# Mutating a nanobody against a Shigella fimbrial chaperone

## The starting design

The starting design is a 122-residue nanobody (VHH) modeled against the alpha-fimbriae chaperone protein of Shigella, possibly just one domain of it. All structures and binding outcomes here are computational estimates, and none has been measured.

Target sequence: MQLTVSLIWGIVVSVPPQQPIAKLEVNAAQKLVNAGNQRLKILTIAYCKNNSKENCKIQTVNKNIFPGQERNLESISGYDKIVVKYNNWITKDNGEFELAVH

Starting nanobody: QVQLVESGGGSVQPGGSLRLSCVVSGYTSGVEDNGWFRQVPGKGLEWVSGIDVKTGTTYYADSVKGRFTISQDNAKNTVYLQMNSLKPEDTAMYYCAADVDDEGSDYLPEYWGKGTQVTVSS

Modelled complex:
């Protein structure tokens, strides 16, 4: 039995899953993975060499990626990183992840 | 251009079940995915479940895996959320949302229903 005071003052409730996590990763199979707990919409993926963002190859995606979902990347041969632009519908803002693909 | 109408909310005791429905109308051929989200008063929106309309692949938040099942009936343009083994922490306003491929746009609109209340309490 938990005292009403403990419950009211948020000891039980204030920690759990109200902490949204937007996180993307590239896994060992070279797929893009949503490793967070927020559904994201992938707008574009830019395939880039480390020395220049001006020479990136842009893929238009416009697809959701649910937590735990994997999506294939185009060939990453010859690129060092990807820049994934996404919409975080919770915040209504676009964001970016820069991910190494070595 | 896409409308979503949720139904099936209500009050149940812990351990009970409810089935939510989301009827999608309008430009349904452009719908790419459907999802269920929920909001507890004073908290942010939480993603619950999603379905890729083309492949039928389903996805679930960890908090509902094994208890909730999302499904679709494309002949009826309806998405369902079967909620079993309900807990008090599942009490929330549940929203259906659809993502639409509006050809030629860089901004894909999302459409939302008005929500249906689910209350789990003794």
């Amino acid at each position: 039995m938990q005292l009403t005071v403990s419950l009211i003052w948020g000891i039980v409730v204030s920690v759990p899953p109200q902490q949204p996590i937007a996180k993307l990763e590239v896994n060992a199979a070279q797929k893009l993975v949503n490793a967070g707990n927020q559904r994201l919409k992938i707008l574009t993926i830019a395939y880039c060499k480390n020395n220049s963002k001006e020479n990136c190859k842009i893929q238009t995606v416009n697809k959701n990626i649910f937590p735990g979902q994997e999506r294939n990347l185009e060939s990453i041969s010859g690129y060092d990183k990807i820049v994934v632009k996404y919409n975080n519908w919770i915040t209504k803002d676009n964001g970016e992840f820069e991910l190494a693909v070595h | 251009q896409v409308q979503l109408v949720e139904s099936g909310g209500g009050s149940v005791q812990p351990g009970g079940s409810l089935r939510l429905s989301c009827v999608v109308s309008g430009y349904t051929s452009g719908v790419e995915d459907n999802g269920w989200f929920r909001q507890v008063p004073g908290k942010g929106l939480e993603w619950v479940s999603g379905i890729d309309v083309k492949t039928g692949t389903t996805y679930y938040a960890d908090s509902v895996k094994g208890r909730f099942t999302i499904s679709q009936d494309n002949a009826k343009n309806t998405v369902y959320l079967q909620m079993n083994s309900l807990k008090p922490e599942d009490t929330a306003m549940y929203y259906c949302a659809a993502d639409v491929d509006d050809e030629g746009s860089d901004y894909l609109p999302e459409y939302w229903g008005k929500g249906t209340q689910v209350t789990v309490s003794s």

Numbering runs sequentially along each chain and follows no antibody scheme.

In CDR1, the binder's Glu32 forms a salt bridge with target Lys63, while Asp33 hydrogen-bonds to target Asn64 and packs against Asn64 and Phe66. Tyr59 in CDR2 lies against target Phe66 and Gln69, hydrogen-bonding to the latter. In CDR3, Asp99 pairs with target Lys41 and hydrogen-bonds to Asn64, Leu108 rests on target Lys41 and Asn62, and Glu110 pairs with target Arg39 and touches Trp89. From the framework, Trp47 covers target Arg39, Phe66 and Pro67, and Phe37 and Trp112 meet target Trp89.

Each variant is built on the best design so far, called the working design, and compared with it. Mutations always refer to the binder.

## D99N and S105D

In CDR3, D99N neutralizes the aspartate that engages target Lys41 and Asn64, and S105D adds a charge where serine has no stable contact. When the pair is modeled, the predicted complex is strongly destabilized.

No reliable pose emerges. Losing the salt bridge to Lys41 is a plausible cause, but the two mutations cannot be judged separately. Both are dropped.

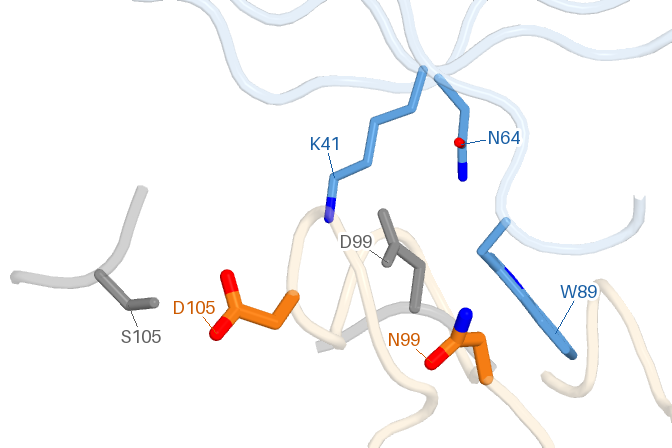
D99N and S105D with target Lys41, Asn64 and Trp89; in close-ups, old side chains are gray, new ones orange and target residues blue. Dashes in these pictures mark polar contacts in a single prediction; the discussion ignores those that don't recur across predictions.

## S29G

Ser29 in CDR1 makes no lasting contact with the target. S29G gives a better predicted binder.

Gly29 makes none either, but the pose shifts and binder Leu108 leaves target Asn62. Glycine may let the loop adopt a more suitable backbone shape, though the contacts do not explain the gain. S29G enters the working design.

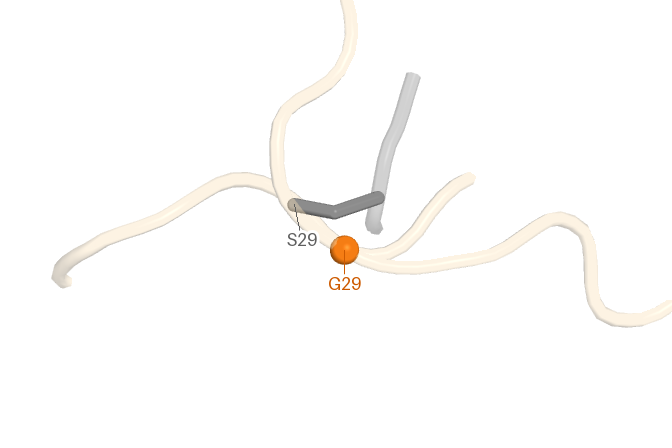
S29G, with no target residue close enough to be drawn.

## G50L

Gly50 in CDR2 only grazes target Phe66. Taken on its own, G50L appears in the model to disfavor binding heavily.

The variant cannot be placed on the target with confidence. The absence of a side chain probably leaves room for Phe66, room that leucine would occupy. Gly50 stays.

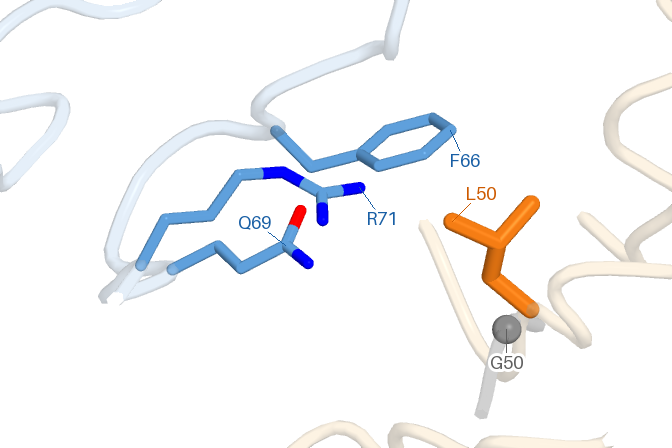
G50L with target Phe66, Gln69 and Arg71.

## D33Y

Asp33 in CDR1 hydrogen-bonds to target Asn64 and packs against both it and Phe66. Compared with the working design, the binder carrying D33Y shows a large loss of predicted affinity.

No dependable pose is found. Tyrosine removes the charge and adds a bulky ring, and either could upset this close polar contact. The mutation is discarded.

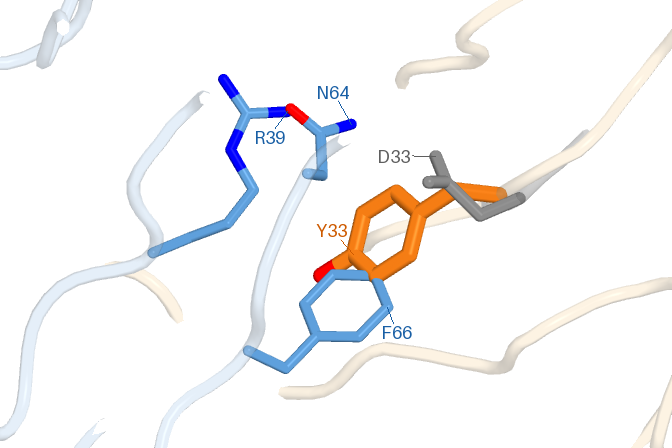
D33Y laid onto the earlier design's pose, with target Arg39, Asn64 and Phe66.

## Y59M and D99H

Tyr59 in CDR2 now packs against target Phe66, Gly68 and Gln69, and Asp99 in CDR3 still holds target Lys41 and Asn64. Given Y59M and D99H together, predicted binding drops sharply.

The model settles on no clear arrangement. The variant gives up both a flat aromatic surface and a negative charge, and the share due to each is unknown. Neither mutation is kept.

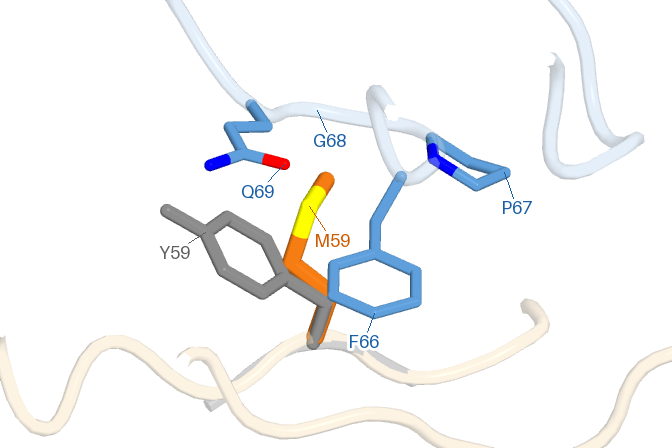
Y59M laid onto the earlier design's pose, with target Phe66, Pro67, Gly68 and Gln69.

## N34Y

Asn34 in CDR1 has only marginal contact with target Phe66. With N34Y, the binder is expected to end up binding better.

The pose shifts, yet Tyr34 still only brushes Phe66. The benefit may be indirect, with the ring supporting the nanobody's own loops, but the contacts leave this open. N34Y joins S29G in the working design.

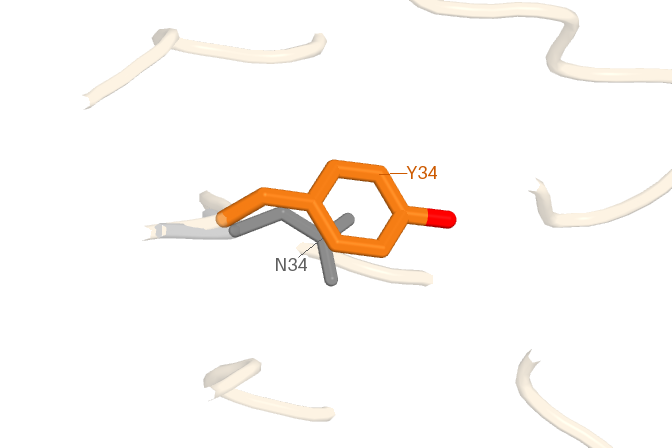
N34Y, with no target residue near enough to show.

## Y59S

Tyr59 spreads its CDR2 ring across target Phe66, Gly68 and Gln69. When Y59S is modeled, the computed complex is greatly destabilized.

No trustworthy pose remains. Serine keeps a hydroxyl but is far too short to cover this patch, which suggests that the ring's packing matters. Tyr59 is retained.

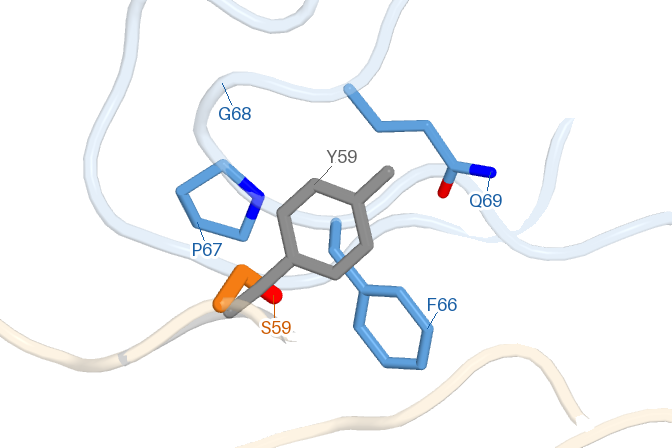
Y59S laid onto the earlier design's pose, with target Phe66, Pro67, Gly68 and Gln69.

## E110F

Glu110 in CDR3 forms a salt bridge with target Arg39. E110F yields a much worse predicted binder.

Phe110 packs against target Arg39 and Trp89 in a shifted pose. Binder Asp99 picks up a salt bridge to Arg39, while framework Phe37 and Trp47 lose their hold on that arginine. Glutamate probably both balances Arg39 and positions it against the framework, a role the new packing does not replace. Glu110 stays.

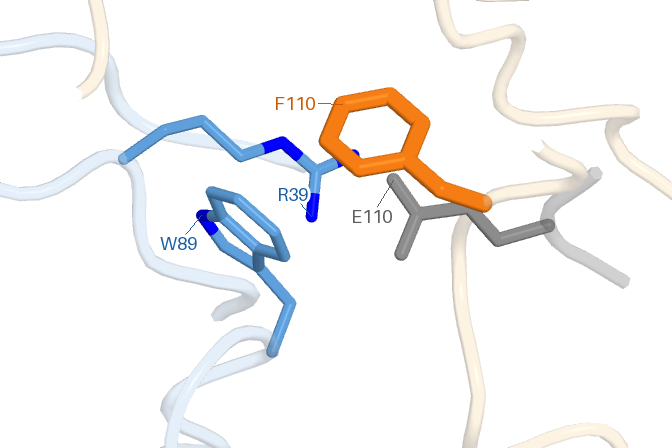
E110F with target Arg39 and Trp89, the old binder laid onto the new pose.

## D33L

Asp33 sits against target Asn64 and Phe66, with a hydrogen bond to the asparagine. By itself, D33L is predicted to weigh heavily against binding.

The pose becomes uncertain. Leucine is much closer to aspartate in size than tyrosine is, but it has no charge and its side chain cannot hydrogen-bond, so bulk is unlikely to be the only issue here. It is not carried forward.

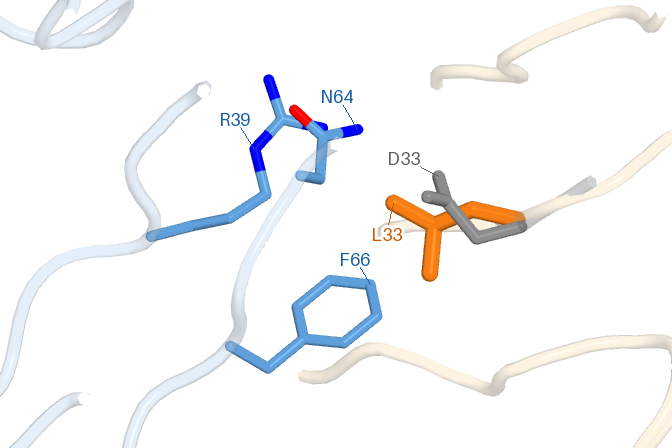
D33L laid onto the earlier design's pose, with target Arg39, Asn64 and Phe66.

## D33N

D33N swaps the same CDR1 aspartate, partner of target Asn64 and Phe66, for its neutral amide. Relative to the working design, this binder shows a steep loss of computed affinity.

Asn33 preserves both the hydrogen bond and the packing, so the contacts alone do not account for the result. Tyrosine, leucine and asparagine all remove the negative charge, which may be what suits a target face bearing Arg39, Lys41, Lys63 and Arg71. Asp33 remains.

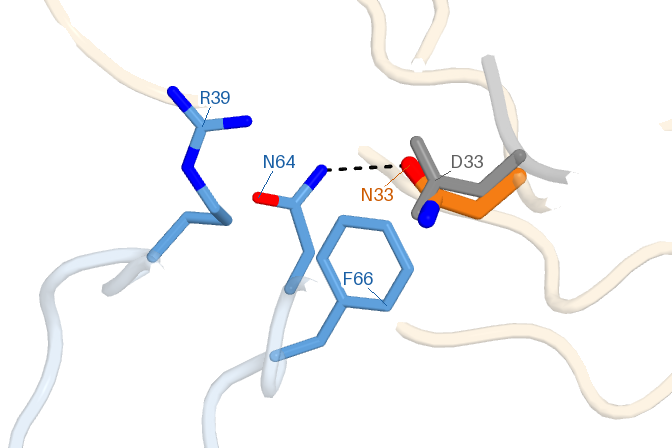
D33N with target Arg39, Asn64 and Phe66.

## Y34K

Tyr34 in CDR1 makes only glancing contact with target Phe66. Given Y34K, modeled binding falls a long way.

Lys34 is just as peripheral, and neighboring Asp33 even gains a salt bridge to target Arg71. The loss may reflect the missing ring or a positive charge brought near a basic surface. An extra salt bridge evidently does not guarantee a better prediction. Tyr34 is kept.

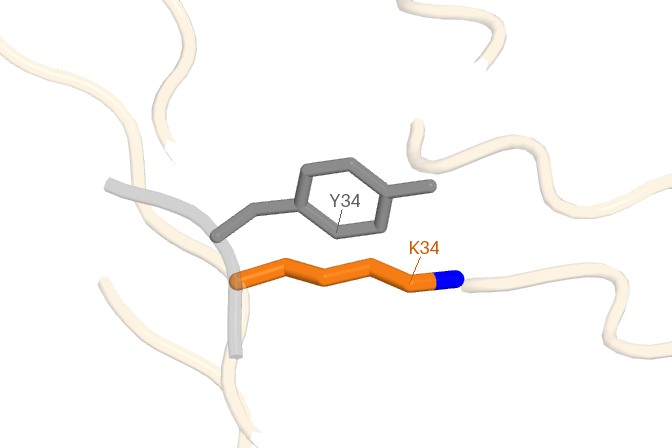
Y34K, with no target residue within drawing distance.

## D52R

Asp52 in CDR2 lightly touches target Phe66 and Gln69. As for D52R, the binder is predicted to end up binding far worse.

No convincing pose is obtained. Arginine reverses the charge and adds length near target Arg71, so repulsion and crowding are both possible. The mutation is set aside.

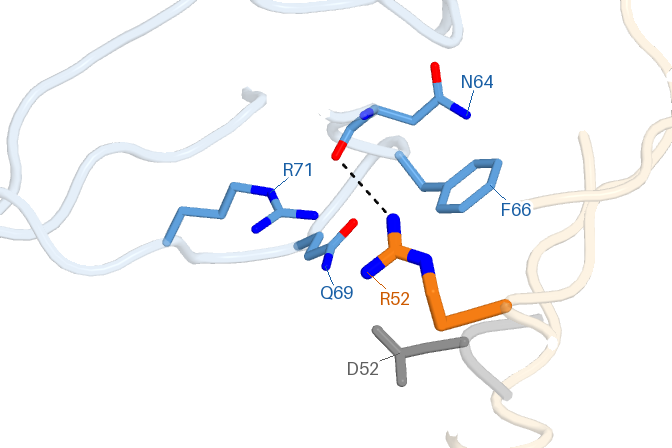
D52R with target Asn64, Phe66, Gln69 and Arg71.

## T58A and D106G

Neither Thr58 in CDR2 nor Asp106 in CDR3 has a persistent contact with the target. When T58A and D106G are modeled together, the predicted complex is stabilized.

Ala58 and Gly106 also stay clear of the target, so the contacts offer no explanation. The smaller residues may ease the loop conformations, but neither can be credited alone. Both join S29G and N34Y in the working design.

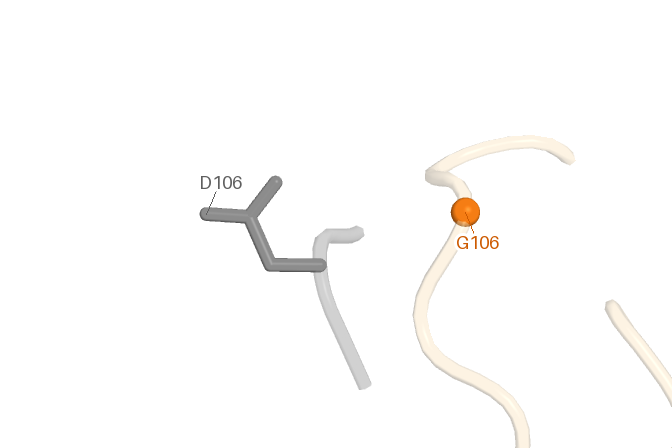
D106G, the old binder laid onto the new pose, with no target residue close enough to be drawn.

## E32D

Glu32 in CDR1 packs against target Lys63 and forms a salt bridge with it. E32D brings essentially no change in predicted binding.

The shorter Asp32 keeps the salt bridge but loses the packing. Elsewhere, binder Phe37 reaches target Ile90, and the backbone of binder Gly106 hydrogen-bonds to target Asn62. Either acid seems able to serve the flexible lysine. With no clear gain, the working design keeps Glu32.

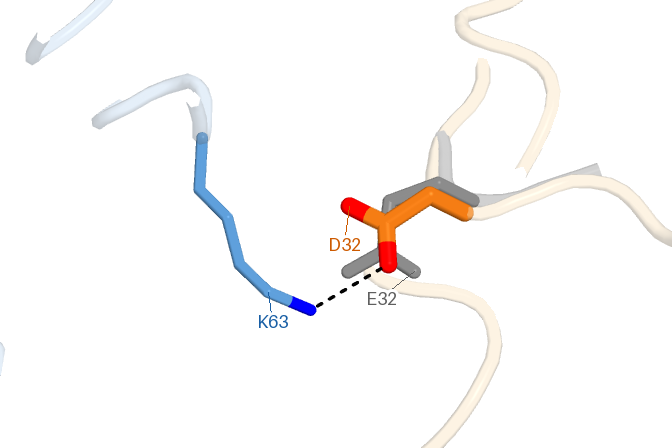
E32D with target Lys63.

## Y59K

Tyr59 continues to cover target Phe66, Gly68 and Gln69. Taken alone, Y59K appears strongly unfavorable to modeled binding.

The binder finds no well-defined position. Lysine has reach but, like serine, lacks a broad flat face, and its charge may be a further liability. Tyr59 stays.

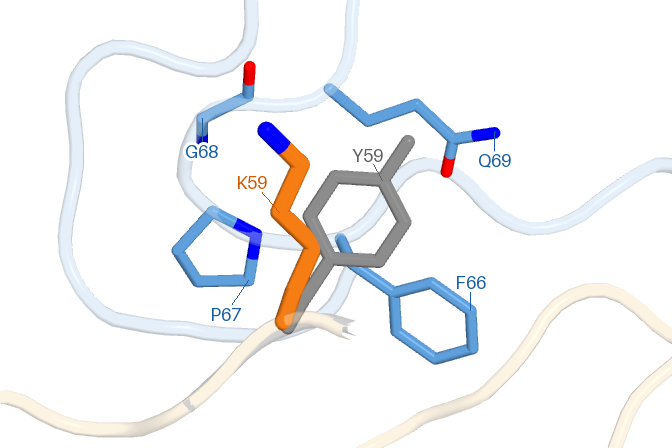
Y59K laid onto the earlier design's pose, with target Phe66, Pro67, Gly68 and Gln69.

## D52Y and Y59F

In CDR2, Asp52 skims target Phe66, Gln69 and Arg71, while Tyr59 packs against Phe66, Gly68 and Gln69. Against the working design, the binder carrying D52Y and Y59F shows a large loss of predicted affinity.

Tyr52 packs against target Phe66 and Gln69 and hydrogen-bonds to Gln69, Arg71 and the backbone of Asn64. Phe59 keeps Phe66 and Gln69 but loses Gly68, and binder Phe37 gains target Ile90. The richer contacts do not explain the decline. Removing the charge at 52, as D52R also does, or the hydroxyl at 59 could be responsible. Neither mutation is adopted.

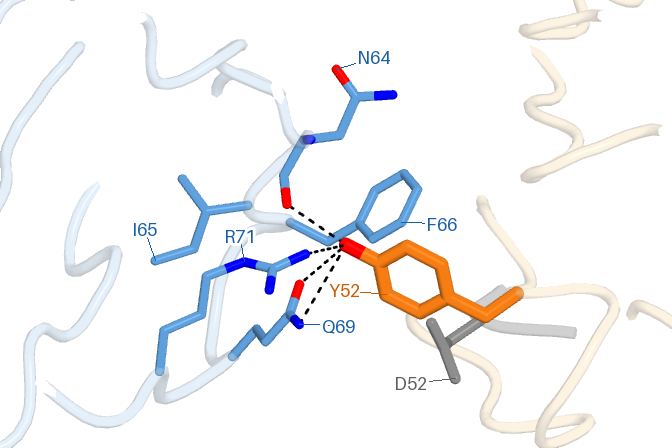
D52Y with target Asn64, Ile65, Phe66, Gln69 and Arg71.

## The final design

The best design overall carries S29G, N34Y, T58A and D106G. It is predicted to bind far better than the starting design, and its interface is modeled with confidence.

Final nanobody: QVQLVESGGGSVQPGGSLRLSCVVSGYTGGVEDYGWFRQVPGKGLEWVSGIDVKTGTAYYADSVKGRFTISQDNAKNTVYLQMNSLKPEDTAMYYCAADVDDEGSGYLPEYWGKGTQVTVSS

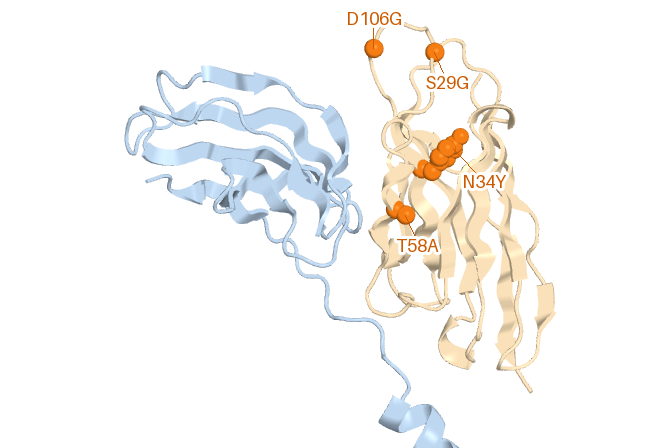
The whole final complex, with the target pale blue, the binder pale orange and side chains that differ from the start as orange spheres.

## What this target wants from a binder

The predictions favor acidic side chains facing the target's basic and polar residues. Binder position 32 takes glutamate or aspartate opposite Lys63, Asp33 meets Asn64 and Phe66, and Glu110 pairs with Arg39. Asp99 engages Lys41 and Asn64, though it is only ever changed alongside another mutation.

They also favor tyrosine at binder position 59, over target Phe66, Gly68 and Gln69, with glycine leaving space at 50. The framework, never mutated here, supplies hydrophobic packing: Trp47 on target Arg39, Phe66 and Pro67, Phe37 on Arg39 and Trp89, and Leu45 on Trp89.

The models argue against neutralizing Asp33, trading Glu110 for an aromatic ring, enlarging Gly50, removing the ring at 59, or placing a positive charge at 34, 52 or 59. The predicted gains come from loop positions with little or no target contact, through Gly29, Tyr34 and the Ala58 and Gly106 pair, with the central contacts left intact.